# A nanobody against the ferredoxin-type protein NapF

The starting design is a nanobody that sits mainly against a loop and adjoining short helix of NapF, from Alphaproteobacteria.

Target: MTTQHSRRNFLRGQLSRPEAPLMRPPGAQARFSQLCTGCGDCLRACPEAILIRQPDAPEPALPLVDFSQGACTFCGACAEACETGALRPEAVPDWPWTATITDTCLSLVGISCRACEDACEPRAIRFRLMTGGRAAPTLDPAQCTGCGECAITCPAGAVSFEQRESLTEAVR

Starting nanobody: EVKLVESGGGLVQPGGSLRLSCAASGSISSFLVIGWYRQTPGKQRDLVADITSDGEIYYGDSVKGRFTISRDNTKNTVYLQMNSLKPEDTAVYYCYGENRSYQLYWGQGTQVTVSS

Residues are numbered sequentially along each chain, without an antibody numbering scheme. All structures and binding outcomes here are computer predictions, not measurements.

The nanobody's CDR1 lays Leu32 against target Ala30 and Val33 against target Arg31, while Asp50 and Glu56 in CDR2 form salt bridges with that arginine. In CDR3, Tyr96 and Glu98 hydrogen-bond to the target's Arg31–Gln34 stretch, and residues 100–103 reach target Ala20–Ala28 and Gln163. Each variant is compared with the reference, the best design up to that point.

## Around target Arg31

Glu98Asp is expected to be a weaker binder. The glutamate hydrogen-bonds to the backbone of target Arg31, Phe32 and Ser33. Aspartate keeps only a bond to the Ser33 side chain, and the pose shifts. With the same charge but one carbon fewer, it probably cannot reach as well.

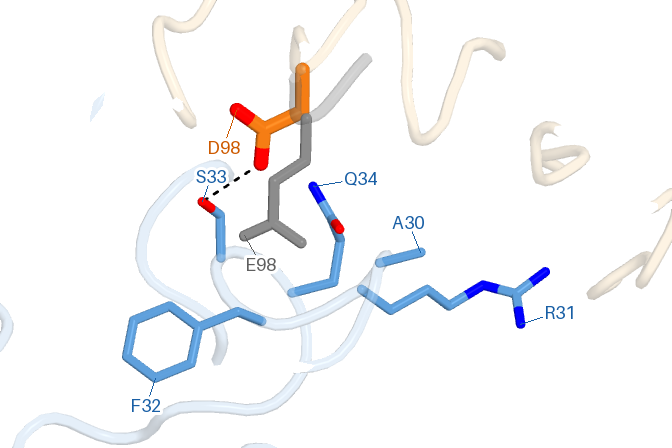
Glu98Asp beside target Ala30–Gln34, with the old side chain gray, the new one orange and the target's residues blue. The close-ups each come from a single predicted structure, whose polar contacts are dashed; only those that persist from model to model count as bonds in the text.

Thr52Ile is also predicted to bind more weakly. Threonine only grazes target Ala30 and Arg31, whereas isoleucine presses against both. The nanobody shifts and Glu98 loses two backbone hydrogen bonds, suggesting that the added bulk costs more than it contributes.

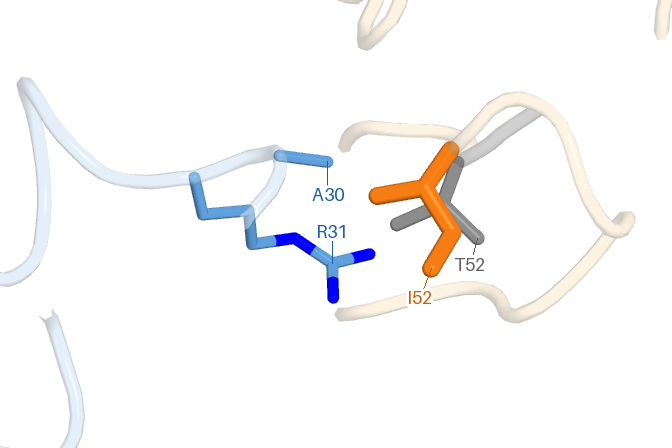
Thr52Ile next to target Ala30 and Arg31.

With Tyr58Glu, the expectation is a stronger binder. Tyrosine hardly meets target Arg31, while glutamate lies against it and adds a salt bridge. That charge pairing plausibly outweighs the hydrogen bonds Tyr96 and Glu98 lose as the pose adjusts. This variant becomes the reference.

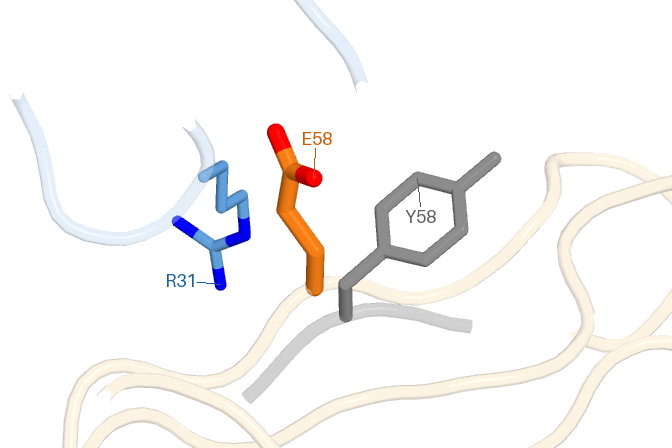
Tyr58Glu with target Arg31.

Val33Leu is expected to be a much weaker binder. Both side chains rest on target Arg31, but with leucine the pose moves and CDR3 loses contacts with target Leu22 and Ser33. The site seems to have little room beyond a valine.

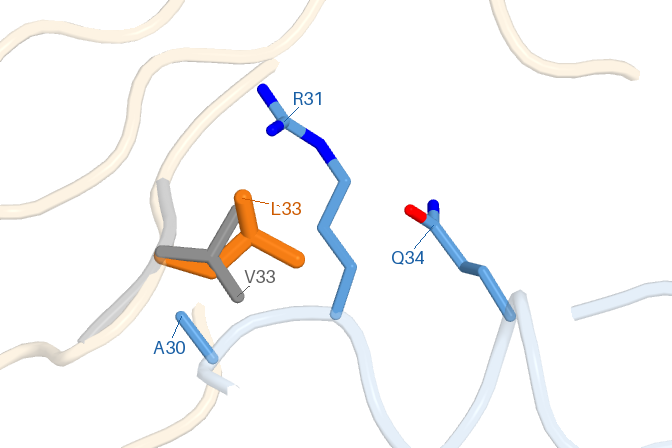
Val33Leu near target Ala30, Arg31 and Gln34, with the old binder laid onto the new pose.

## The short helix and its neighboring loop

Pairing Glu98Arg with Asn99Asp gives a far weaker predicted binder. Glu98 had bonded to target Ser33, Asn99 had no lasting contact, and the variant cannot be placed reliably. A positive charge near target Arg31 is a reasonable suspect, but neither swap is tested alone.

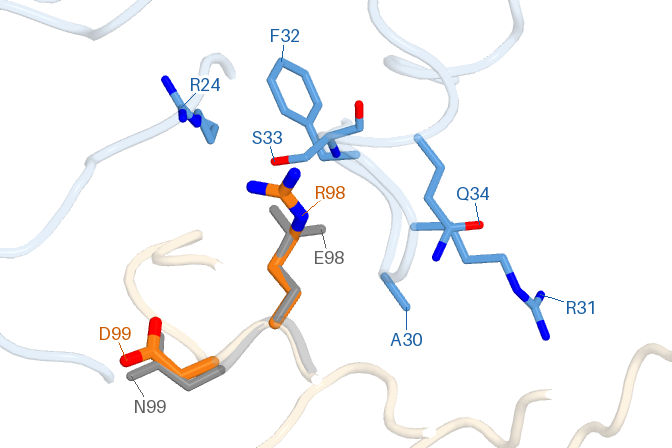
Glu98Arg and Asn99Asp laid onto the earlier pose, near target Arg24 and Ala30–Gln34.

Tyr96Leu should be a much weaker binder too. The tyrosine lies against target Gln34, while leucine holds no steady contact. Glu98 regains backbone bonds, but these apparently cannot make up for the ring's reach.

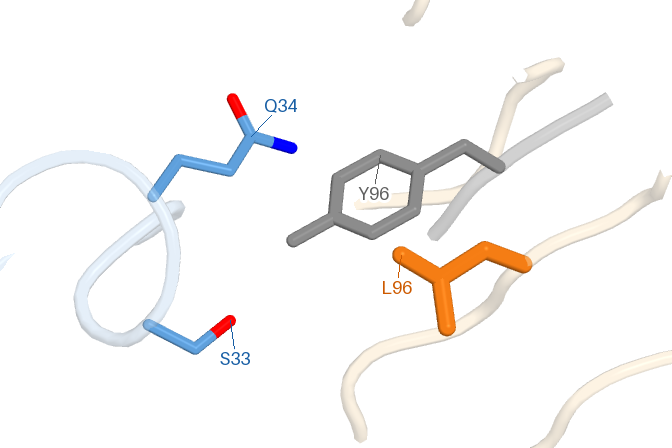
Tyr96Leu beside target Ser33 and Gln34.

For Leu32His with Val33Ile, expected binding drops sharply. The original pair covers target Ala30 and Arg31, and the new pair yields no dependable pose. Crowding is possible, though either swap could be responsible.

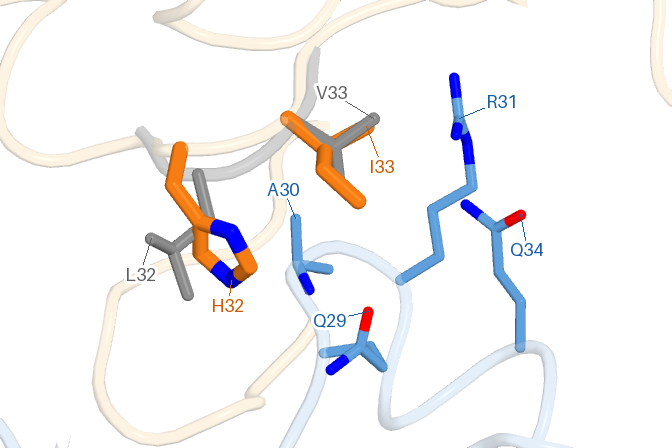
Leu32His and Val33Ile laid onto the earlier pose, near target Gln29–Arg31 and Gln34.

Glu58Leu with Leu104Glu is expected to bind about as well as the reference, which stays. Leucine at 58 still touches target Arg31 without the salt bridge, and glutamate at 104 still touches target Ser33. Glu98 recovers two backbone bonds, so gains and losses may cancel.

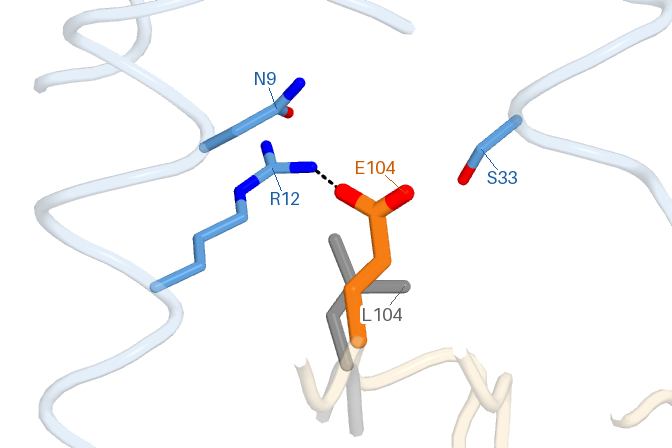
Leu104Glu with target Asn9, Arg12 and Ser33, the old binder laid onto the new pose.

## Facing target Ala30 and Arg31

Thr52Leu is predicted to be a far weaker binder. Like isoleucine, leucine turns a glancing touch on target Ala30 and Arg31 into close packing. No lost contact explains the drop, but both results suggest that a larger hydrophobic side chain fits poorly here.

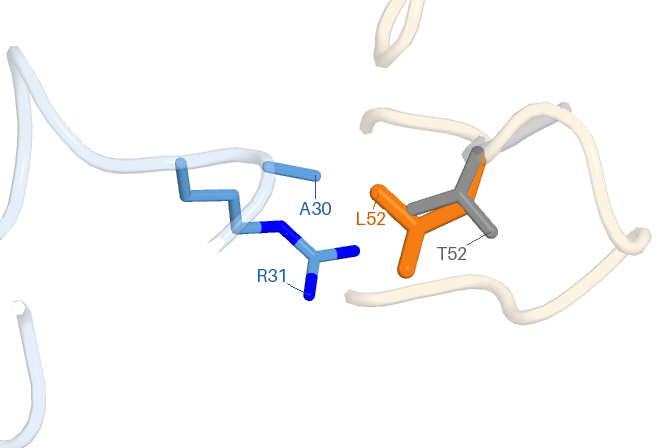
Thr52Leu against target Ala30 and Arg31, with the old binder laid onto the new pose.

Val33Tyr likewise makes for a much weaker expected binder. Where valine sat against target Arg31, tyrosine leaves the complex without a trustworthy pose. This fits the tight space inferred from leucine.

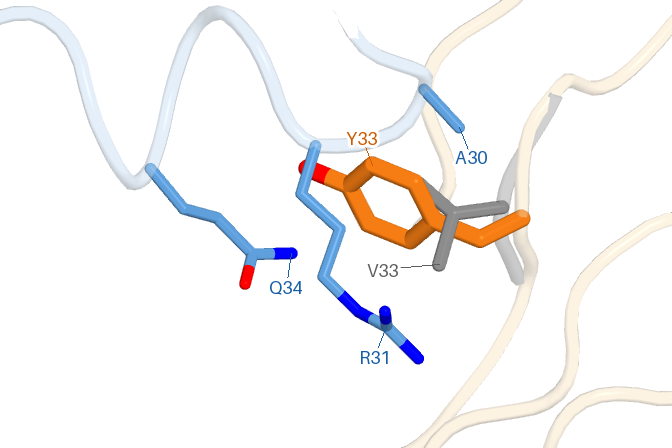
Val33Tyr laid onto the earlier pose, near target Ala30, Arg31 and Gln34.

Leu32Phe is expected to bind far more weakly. Leucine rests on target Ala30, but with phenylalanine no convincing arrangement emerges. A rigid ring may be hard to fit so near the target's backbone.

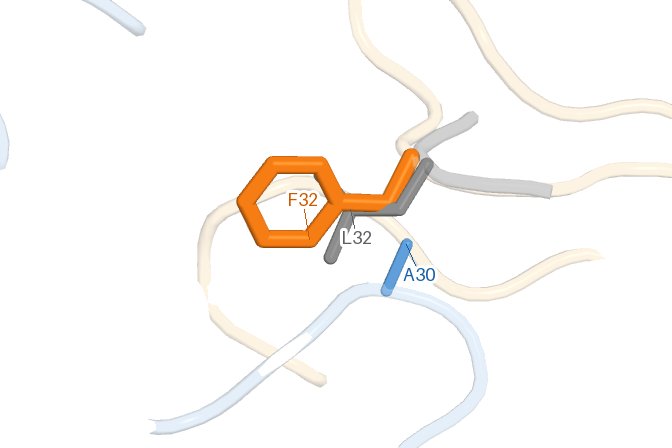
Leu32Phe beside target Ala30.

## CDR3 and the contacts across from it

Gln103Asn is expected to be a stronger binder. Both amides touch target Glu19 and Leu22 and hydrogen-bond to the backbone of Ala20, so the local contacts do not explain the gain. Elsewhere, Glu98 regains a bond to the backbone of target Phe32, perhaps because the shorter side chain lets CDR3 settle. Asn103 joins Glu58 in the reference.

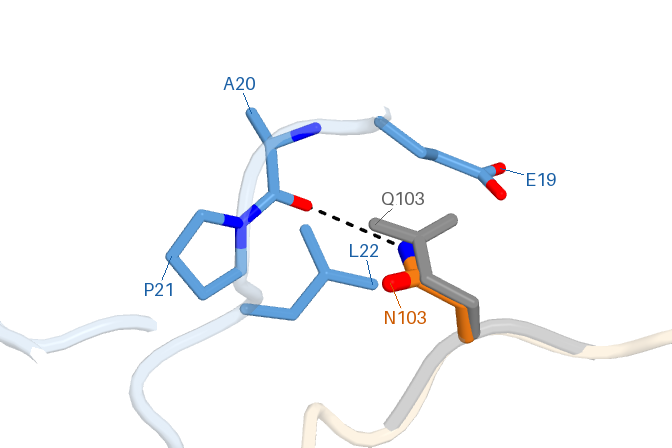
Gln103Asn along target Glu19–Leu22.

Leu32Gln leaves predicted binding about level, and the reference stands. Glutamine lies on target Ala30 as leucine does; packing increases nearby, while Glu98 loses its bonds to target Ser33. Shape seems to matter more than hydrophobicity at this position.

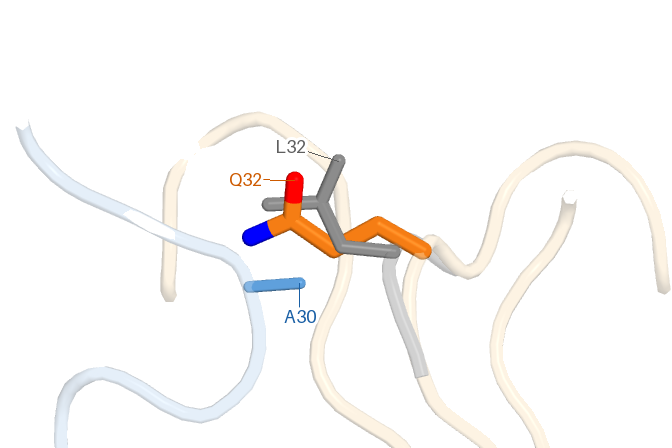
Leu32Gln beside target Ala30.

Thr52Ile combined with Glu58Tyr should be a much weaker binder. Isoleucine again presses on target Ala30 and Arg31, and tyrosine trades the Arg31 salt bridge for a faint touch. Each residue fared worse in an earlier comparison, so both may contribute.

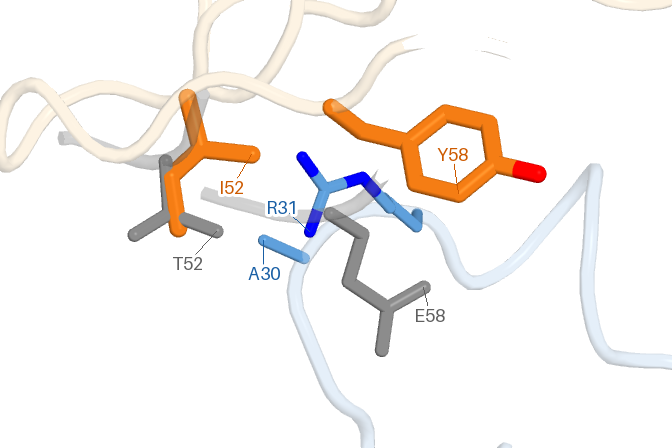
Thr52Ile and Glu58Tyr with target Ala30 and Arg31.

Glu58Tyr combined with Leu104Gln is expected to be a stronger binder. This time tyrosine packs against target Arg31, while glutamine only brushes target Ser33, where leucine made fuller contact. Thr52 closes onto target Ala30 and Arg31, and Tyr102 bonds to the backbone of target Gln29. The salt bridges from positions 56 and 58 disappear, as does Asp50's bond to target Gln34. Improved packing may compensate, though neither swap can be credited alone. Both enter the reference.

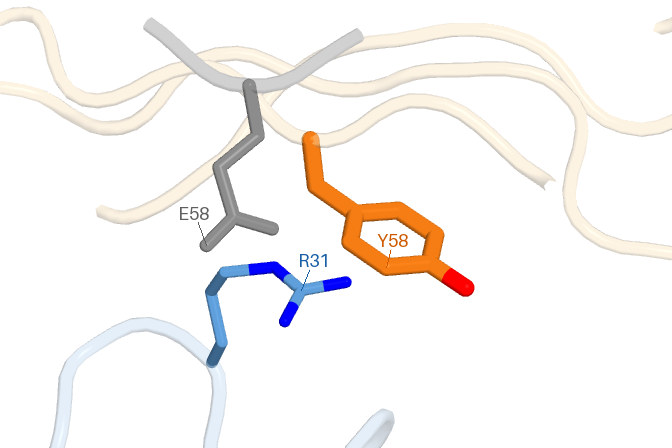
Glu58Tyr with target Arg31.

Leu32Trp with Arg100Tyr is a far weaker binder by prediction. Leu32 had covered target Ala30, and Arg100 had a backbone bond to target Gln163 and a salt bridge with target Glu165. The variant has no reliable pose. Another ring at 32 and the lost charge are both plausible causes.

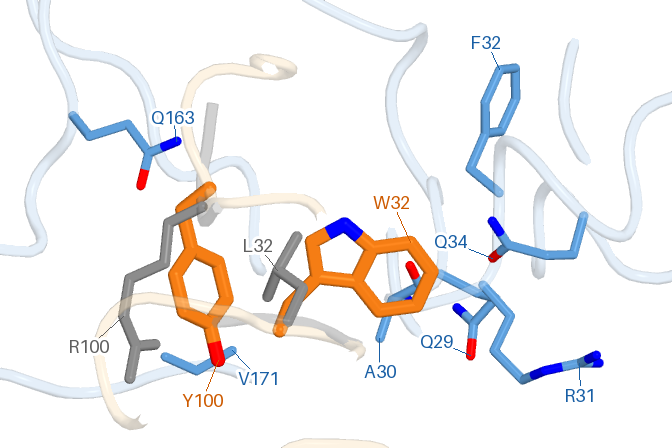
Leu32Trp and Arg100Tyr laid onto the earlier pose, with target residues including Ala30, Arg31 and Gln163.

## The whole interface

The best design carries Gln103Asn and Leu104Gln, with position 58 back to tyrosine. It has a confidently modelled interface and is expected to be a much stronger binder than the start.

Final nanobody: EVKLVESGGGLVQPGGSLRLSCAASGSISSFLVIGWYRQTPGKQRDLVADITSDGEIYYGDSVKGRFTISRDNTKNTVYLQMNSLKPEDTAVYYCYGENRSYNQYWGQGTQVTVSS

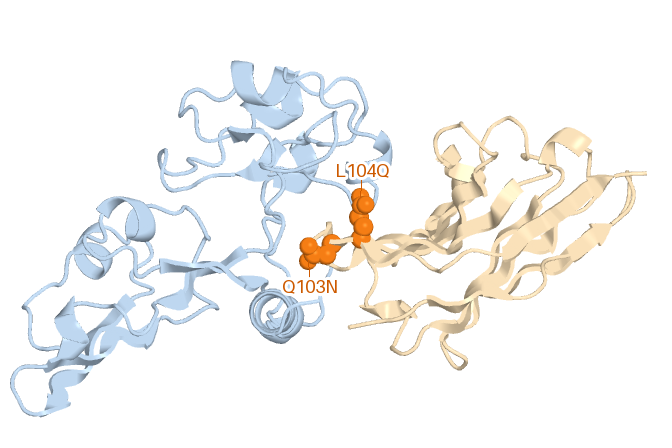
The final complex, with the target pale blue, the binder pale orange and side chains that differ from the start as orange spheres.

The predictions favor a close, uncrowded fit around target Ala30 and Arg31. On the binder, that means leucine or glutamine at 32, valine at 33 and threonine at 52, with Asp50 keeping its salt bridge to the arginine. Position 58 depends on context: glutamate helps in the starting design, while tyrosine works alongside Asn103 and Gln104.

In CDR3, they favor Tyr96 reaching target Gln34, a full-length glutamate at 98 for target Ser33, and the shorter amide at 103 by target Ala20. Position 104 tolerates polar residues in the pairs tried. Arg100, Ser101 and Tyr102 also carry contacts, though none is varied alone. The swaps to avoid are rings at 32, larger side chains at 33 or 52, and shorter ones at 96 or 98.